# Side-chain swaps in a minibinder for acyl carrier protein

The target is a bacterial acyl carrier protein.

Target sequence: MSDSFENEMRDLVSDITEVPADKLIPEADFIDDLDVDSLKAIEIVAAVEKKYRVVIPEEDIPKLRNLAEITSYVNKLRQN

Starting binder: DDDVDDDISALRARARRLRRRLRREEREFRRRHRGDDGGAGDAIMRYLMEPLFKLRNLLRAIDDLD

A model of the two together, with the target as the first chain:
Amino acid sequence: MSDSFENEMRDLVSDITEVPADKLIPEADFIDDLDVDSLKAIEIVAAVEKKYRVVIPEEDIPKLRNLAEITSYVNKLRQN
Amino acid sequence: DDDVDDDISALRARARRLRRRLRREEREFRRRHRGDDGGAGDAIMRYLMEPLFKLRNLLRAIDDLD
């Protein structure tokens, strides 16, 4: 199943983290698997909030550790 | 409007200082915990949680004014 929204998110994360898009495997942990630092991790959150005009509660932010988690989370917010 | 531009400039300055602090503190945290097997991400996020959330809040405030 090709998910154009997931690909859109992959490009956003790739731009922020400078991780090549082909290395952003959906289940790869940004910090532990991809060596993204915590500063870049929070900047992903801020960029997602800006692009999709959503607010991510602070208790949910630590849970958004890979591409699949962020994509699923934002997709659910947009469908409400 | 000069007042809004000054506010955005002040928030950006705070964000720059907070980014420098976060980079320094994460580097020091990782150095202190060098050799720990995987799973460092949870510890790092928990250790830096307060300044990370401050930075995200600053970035949102800048976006709202810009």

None of these binders has been made or tested, so all structures and binding effects are predictions.

## R31->A + G39->H + M45->F

How do these binder swaps compare with the starting design, the initial reference?

The prediction is essentially unchanged, and the reference stays. F45 keeps methionine's packing against target I31 but trades target S38 for I61, suggesting room for either hydrophobic side chain. Binder positions 31 and 39 make little or no contact.

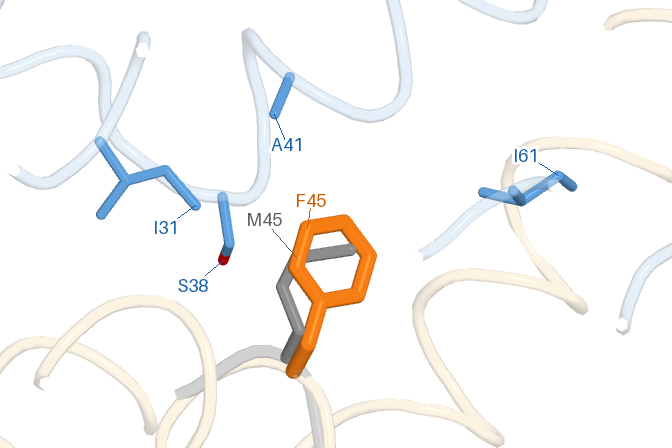
M45->F near target I31, S38 and I61, with the old side chain gray, the new one orange and target residues blue. Throughout, dashed lines are the polar contacts of just the one model drawn; a bond that most other predictions lack is treated as absent in the text.

## R19->Q + A40->I + R56->H

What happens when two arginines are replaced and a loop residue grows?

The variant is a poorer predicted binder. Q19 loses the salt bridge to target E43. H56 packs more widely, but exchanges the salt bridge to target E49 for a hydrogen bond and misses the target I56 backbone. Losing positive charge beside these acids is a plausible cause.

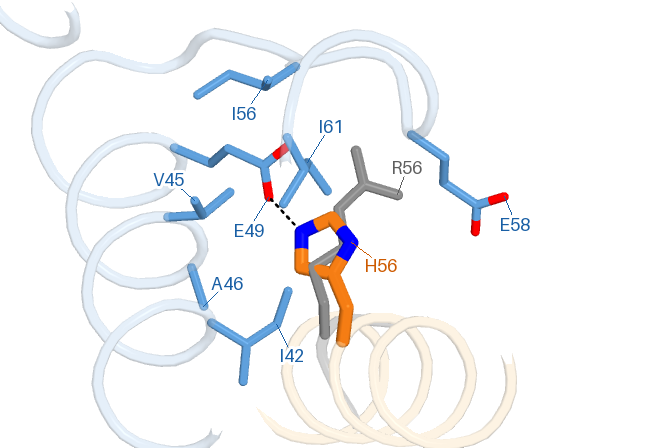
R56->H among target I42, A46, E49 and I56.

## R19->E + G41->L + R56->Q + L59->P

How does this set, mostly in the second helix, fare?

It brings a large predicted loss, with no reliable placement on the target. E19 reverses a charge that paired with target E43, Q56 removes the one facing target E49, and proline may distort the helix where L59 met target A46.

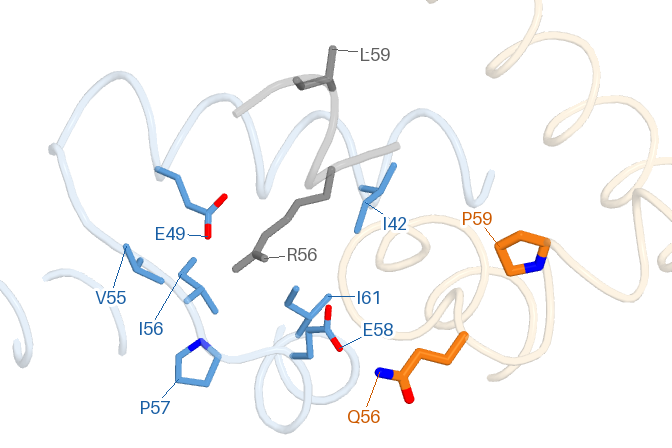
R56->Q + L59->P, overlaid on the reference pose, near target I42, E49 and I56.

## E26->K + G41->Q + R60->W

What follows from a charge reversal and two bulkier residues?

The calculation strongly disfavors them and cannot settle on a binding position. Lysine might seem suited to nearby target D37, but the binder's E26 hydrogen-bonds to the side chain and backbone of target S38. Lysine cannot accept such bonds, which may contribute.

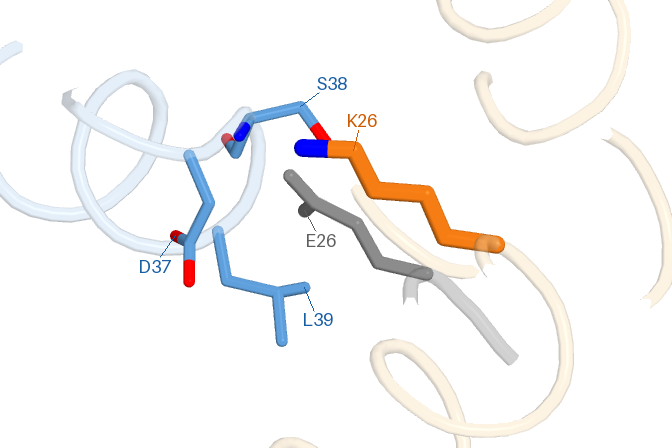
E26->K beside target D37, S38 and L39.

## R19->Q + A40->I + R46->D + R56->H

Where does an earlier trio land with R46->D added?

It again comes out behind the reference in the prediction. The salt bridges to target E43 and E49 are missing, and I40 now only grazes target D32. Binder position 46 has no lasting contact as either residue.

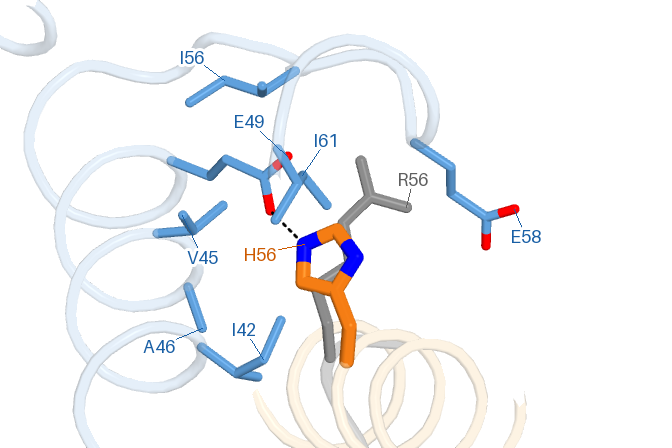
R56->H near target V45, A46, E49 and I61.

## E26->H + G39->V + L48->E

What if one glutamate leaves the first helix and another enters the second?

The modelled interaction gets much weaker, and its geometry is uncertain. Replacing E26 may disturb the bonds to target S38. L48 hardly meets the target, so a charge there might instead unsettle the binder's own packing.

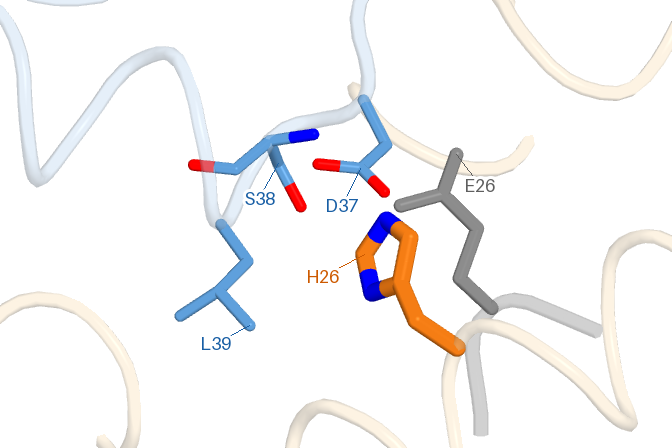
E26->H next to target D37, S38 and L39.

## R19->W + A40->R + G41->N + I44->V

How does the calculation treat tryptophan at 19 with swaps around the loop?

The variant is heavily disfavored and yields no trustworthy complex. In the reference, binder A40 and G41 hydrogen-bond to target D32 through their backbone, a close approach that a side chain at 41 could obstruct. Tryptophan also cannot form R19's salt bridge.

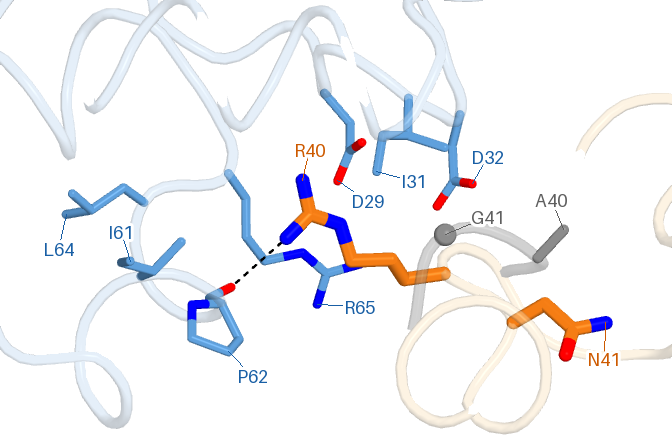
A40->R + G41->N near target I31, D32 and R65.

## E26->R + R30->Q + G41->N + R56->D

What does reversing the charges at binder positions 26 and 56 do in this set?

The result is a far poorer predicted binder whose contacts cannot be read reliably. D56 would bring an acid toward target E49, while R26 lacks the carboxylate that bonded to target S38. No single swap can be blamed.

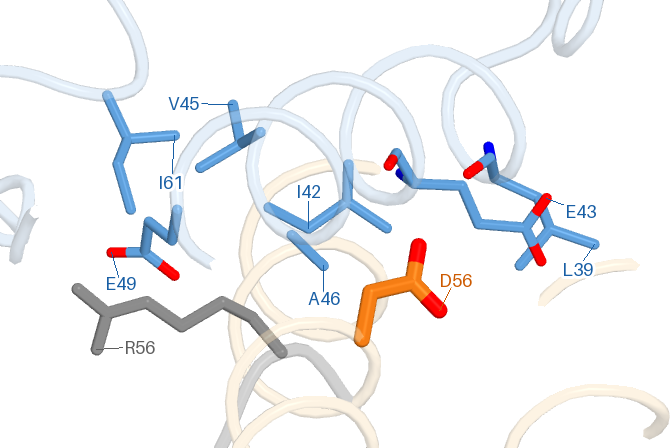
R56->D, overlaid on the reference pose, near target I42, A46 and E49.

## L22->R + R30->D + L52->K

What happens when two leucines turn basic and an arginine turns acidic?

A large predicted loss follows, leaving the docking unresolved. Binder L52 rests against target S38 and I42, so lysine there probably puts a charge on a partly hydrophobic surface.

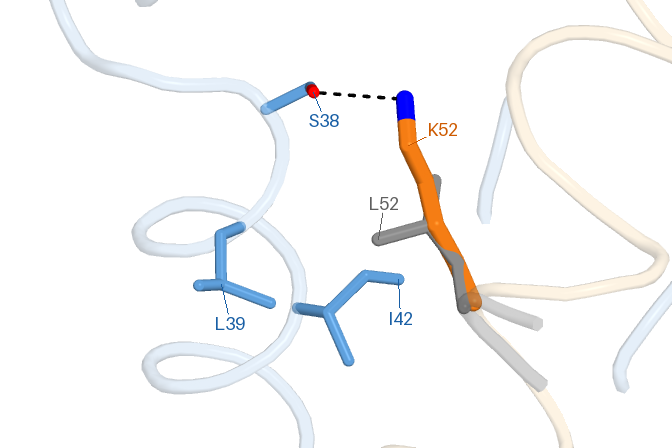
L52->K beside target S38, L39 and I42.

## D2->S + G39->I + F53->Y

Does a hydroxyl on the ring at 53, with two peripheral swaps, matter?

The variant comes out about level in the prediction and is not kept. Y53 retains contact with target E58 and I61 and adds target I42, while binder D42 loses its salt bridge to target R65. These changes may offset each other.

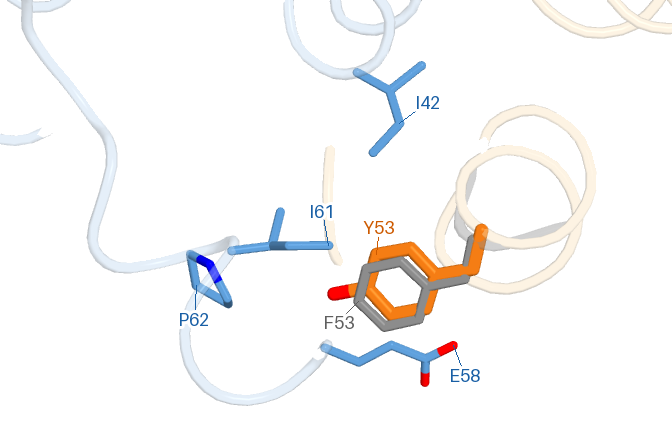
F53->Y among target I42, E58 and I61.

## R23->L + R30->V + D42->Q + R56->M

How does the binder do with four charged residues made neutral?

It falls far behind in the prediction, without a dependable bound arrangement. Q42 and M56 cannot form salt bridges to target R65 and E49. Methionine keeps much of arginine's reach but lacks its hydrogen-bond donors, a possible further cost.

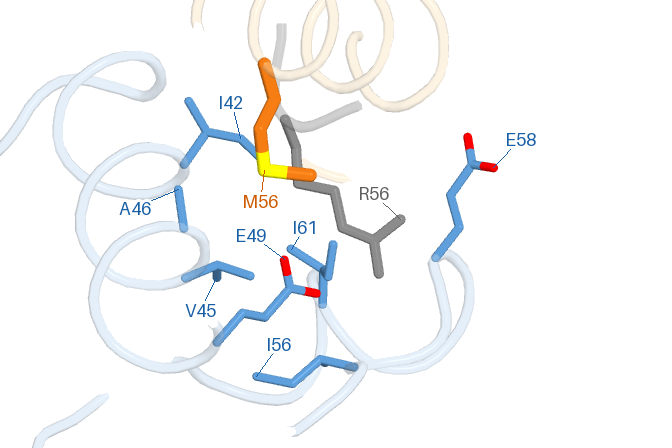
R56->M near target I42, E49 and I56.

## L22->I + R23->Q + L48->F + L52->F

What comes of two new aromatic rings alongside swaps in the first helix?

The modelled interaction becomes far weaker, and the binder's placement is unclear. The rings may be too bulky near target S38 and I42, though the swaps facing target L39 could also matter.

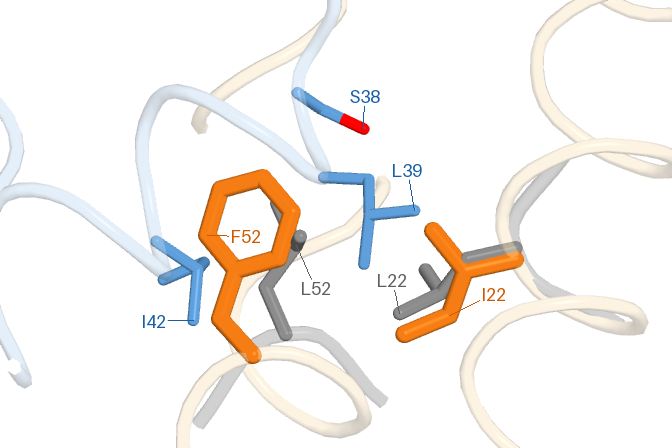
L52->F + L22->I near target S38, L39 and I42.

## R30->E + F53->R + D63->I

How does a variant with arginine facing target E58 compare?

It is strongly disfavored by the calculation. R53 does form a salt bridge with target E58, but gives up contact with target I61, and I63 cannot pair with the charge of target K50. E30 has no persistent contact. A new salt bridge need not mean a predicted gain.

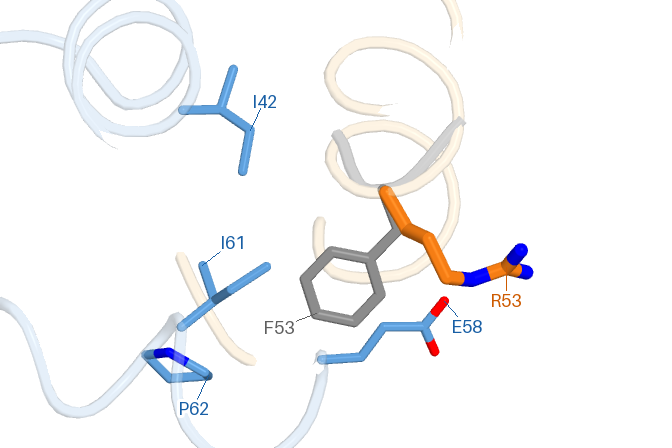
F53->R beside target E58, I61 and P62.

## L22->I + F53->L + D63->N

What is the effect of two reshaped hydrophobic residues and a neutralized acid?

This variant is a better predicted binder and becomes the reference. I22 sits against target L39, which leucine only brushed, and binder M49 now reaches target P62. L53 loses contact with target I61, and N63 touches target K50 without a salt bridge. The new packing may outweigh those losses, but no swap is isolated.

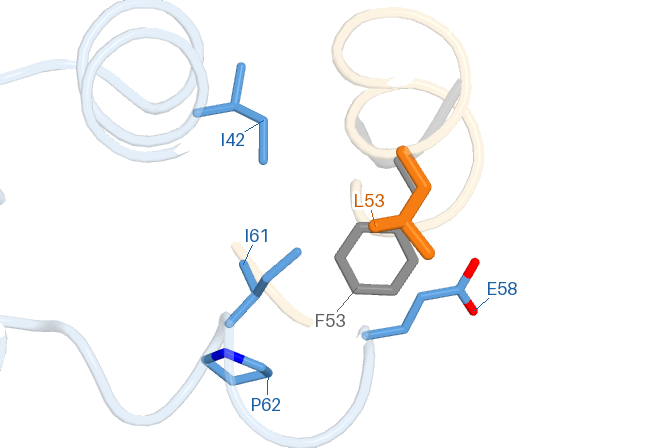
F53->L near target E58, I61 and P62.

## R19->K + D42->E + L59->K + R60->Q

How do two charge-preserving swaps fare together with changes at 59 and 60?

The modelled interaction gets weaker. K19 and E42 lose the salt bridges to target E43 and R65, suggesting that shape matters as well as charge. K59 pairs with target E43 but leaves target A46, and Q60 lets go of target V55.

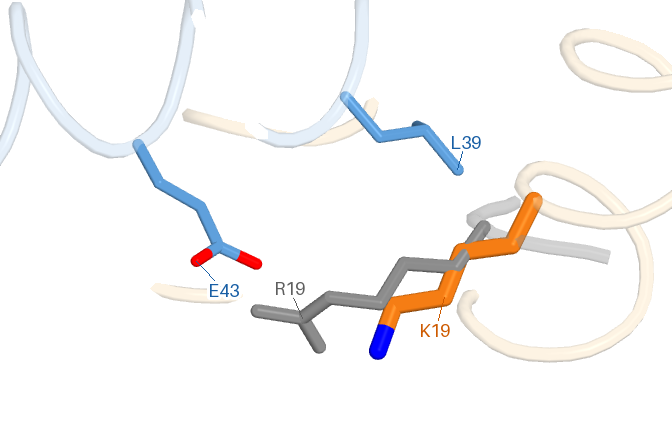
R19->K beside target L39 and E43.

## E26->H + D42->W + N63->E

What if two acids become rings while position 63 turns acidic again?

The predicted loss is large. H26 still hydrogen-bonds to target S38, and E63 restores the salt bridge to target K50. However, W42 replaces the salt bridge to target R65 with packing, and binder L59 and R60 lose target A46 and V55, which may explain the decline.

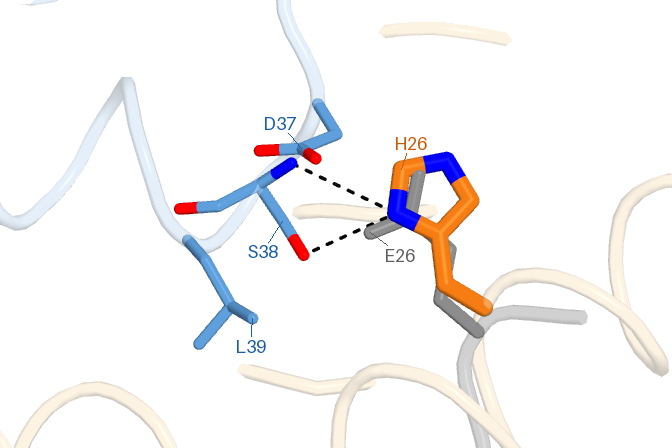
E26->H with target D37, S38 and L39.

## I22->V + G41->P + R56->N + R60->F

Where does a variant with proline at the head of the second helix stand?

It comes out far behind in the prediction, with no convincing fit to the target. Proline lacks the backbone NH that G41 likely offers target D32, and N56 is neutral and probably too short to take over arginine's contacts.

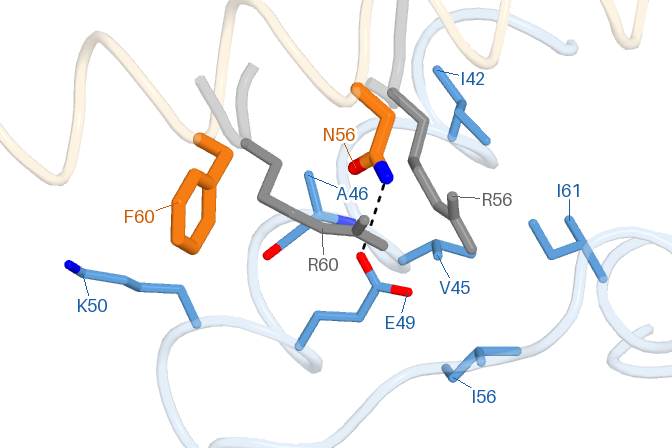
R56->N + R60->F near target E49, K50 and I56.

## G39->H + A40->I + R46->D + L58->V

What do two larger loop residues and two swaps away from the interface produce?

They give a predicted gain, and this variant becomes the reference. A backbone hydrogen bond to target D32 shifts from binder position 39 to 40, while positions 46 and 58 still lack stable contacts. These contacts do not explain the gain.

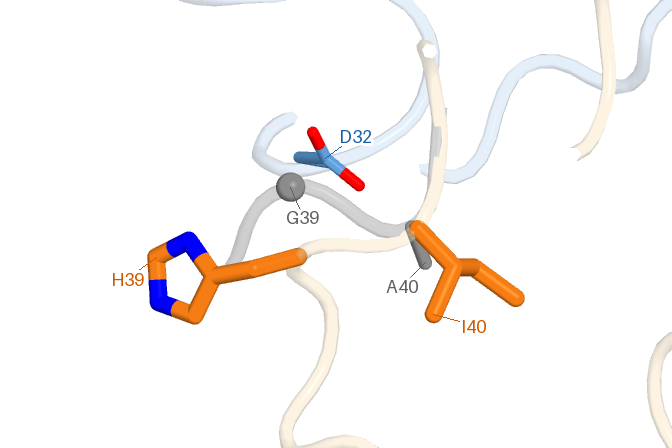
A40->I + G39->H beside target D32.

## R19->Q + R23->M + H39->G + L52->F

How does restoring G39 play out with two arginines replaced and a ring at 52?

The variant is a much poorer predicted binder. Q19 and M23 still lie against target L39, but the salt bridge to target E43 is gone. F52 keeps target I42 and trades target S38 for A41 and I61, so broader packing apparently does not compensate.

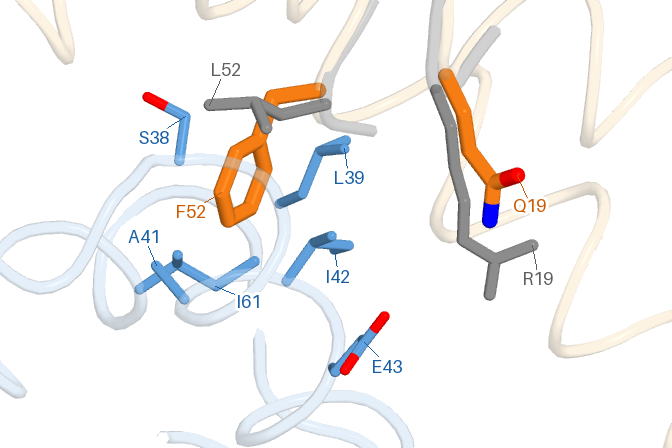
L52->F + R19->Q near target L39, I42, E43 and I61.

## The final design and what the target wants

The best predicted binder combines L22->I + F53->L + D63->N with G39->H + A40->I + R46->D + L58->V, and its interface is modelled with confidence.

Final sequence: DDDVDDDISALRARARRLRRRIRREEREFRRRHRGDDGHIGDAIMDYLMEPLLKLRNVLRAINDLD

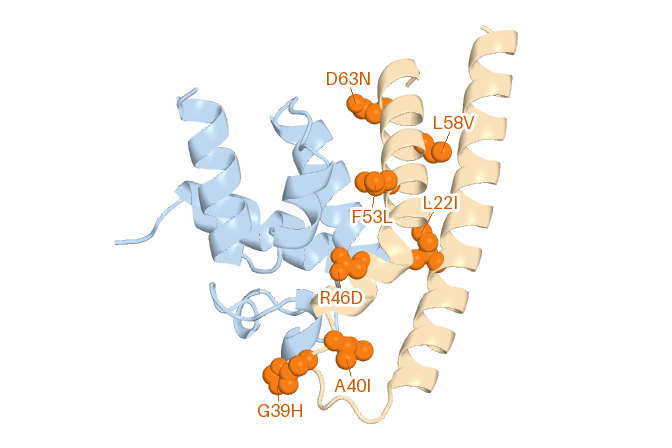
The final complex, with the target pale blue, the binder pale orange and side chains that differ from the start as orange spheres.

Because the swaps come in groups, preferences at single positions are inferences. The predictions favor arginines facing the target's acids: binder R19 at target E43, and binder R56 and R60 at target E49, with R56 also bonding to the target I56 backbone. They favor acids at binder 26, for hydrogen bonds to target S38, and at 42, where aspartate pairs with target R65. Glycine at binder 41 appears to suit the backbone's approach to target D32, while positions 39 and 40 accept larger residues.

For packing, the predictions favor aliphatic side chains: binder I22 on target L39, M45 on target I31, M49 on target P62, L52 on target I42, L53 on target E58 and L59 on target A46. Binder position 63 can do without a salt bridge. The calculation disfavors every variant that replaces R19, E26, G41, D42 or R56, puts lysine or phenylalanine at 52, or introduces proline into the second helix.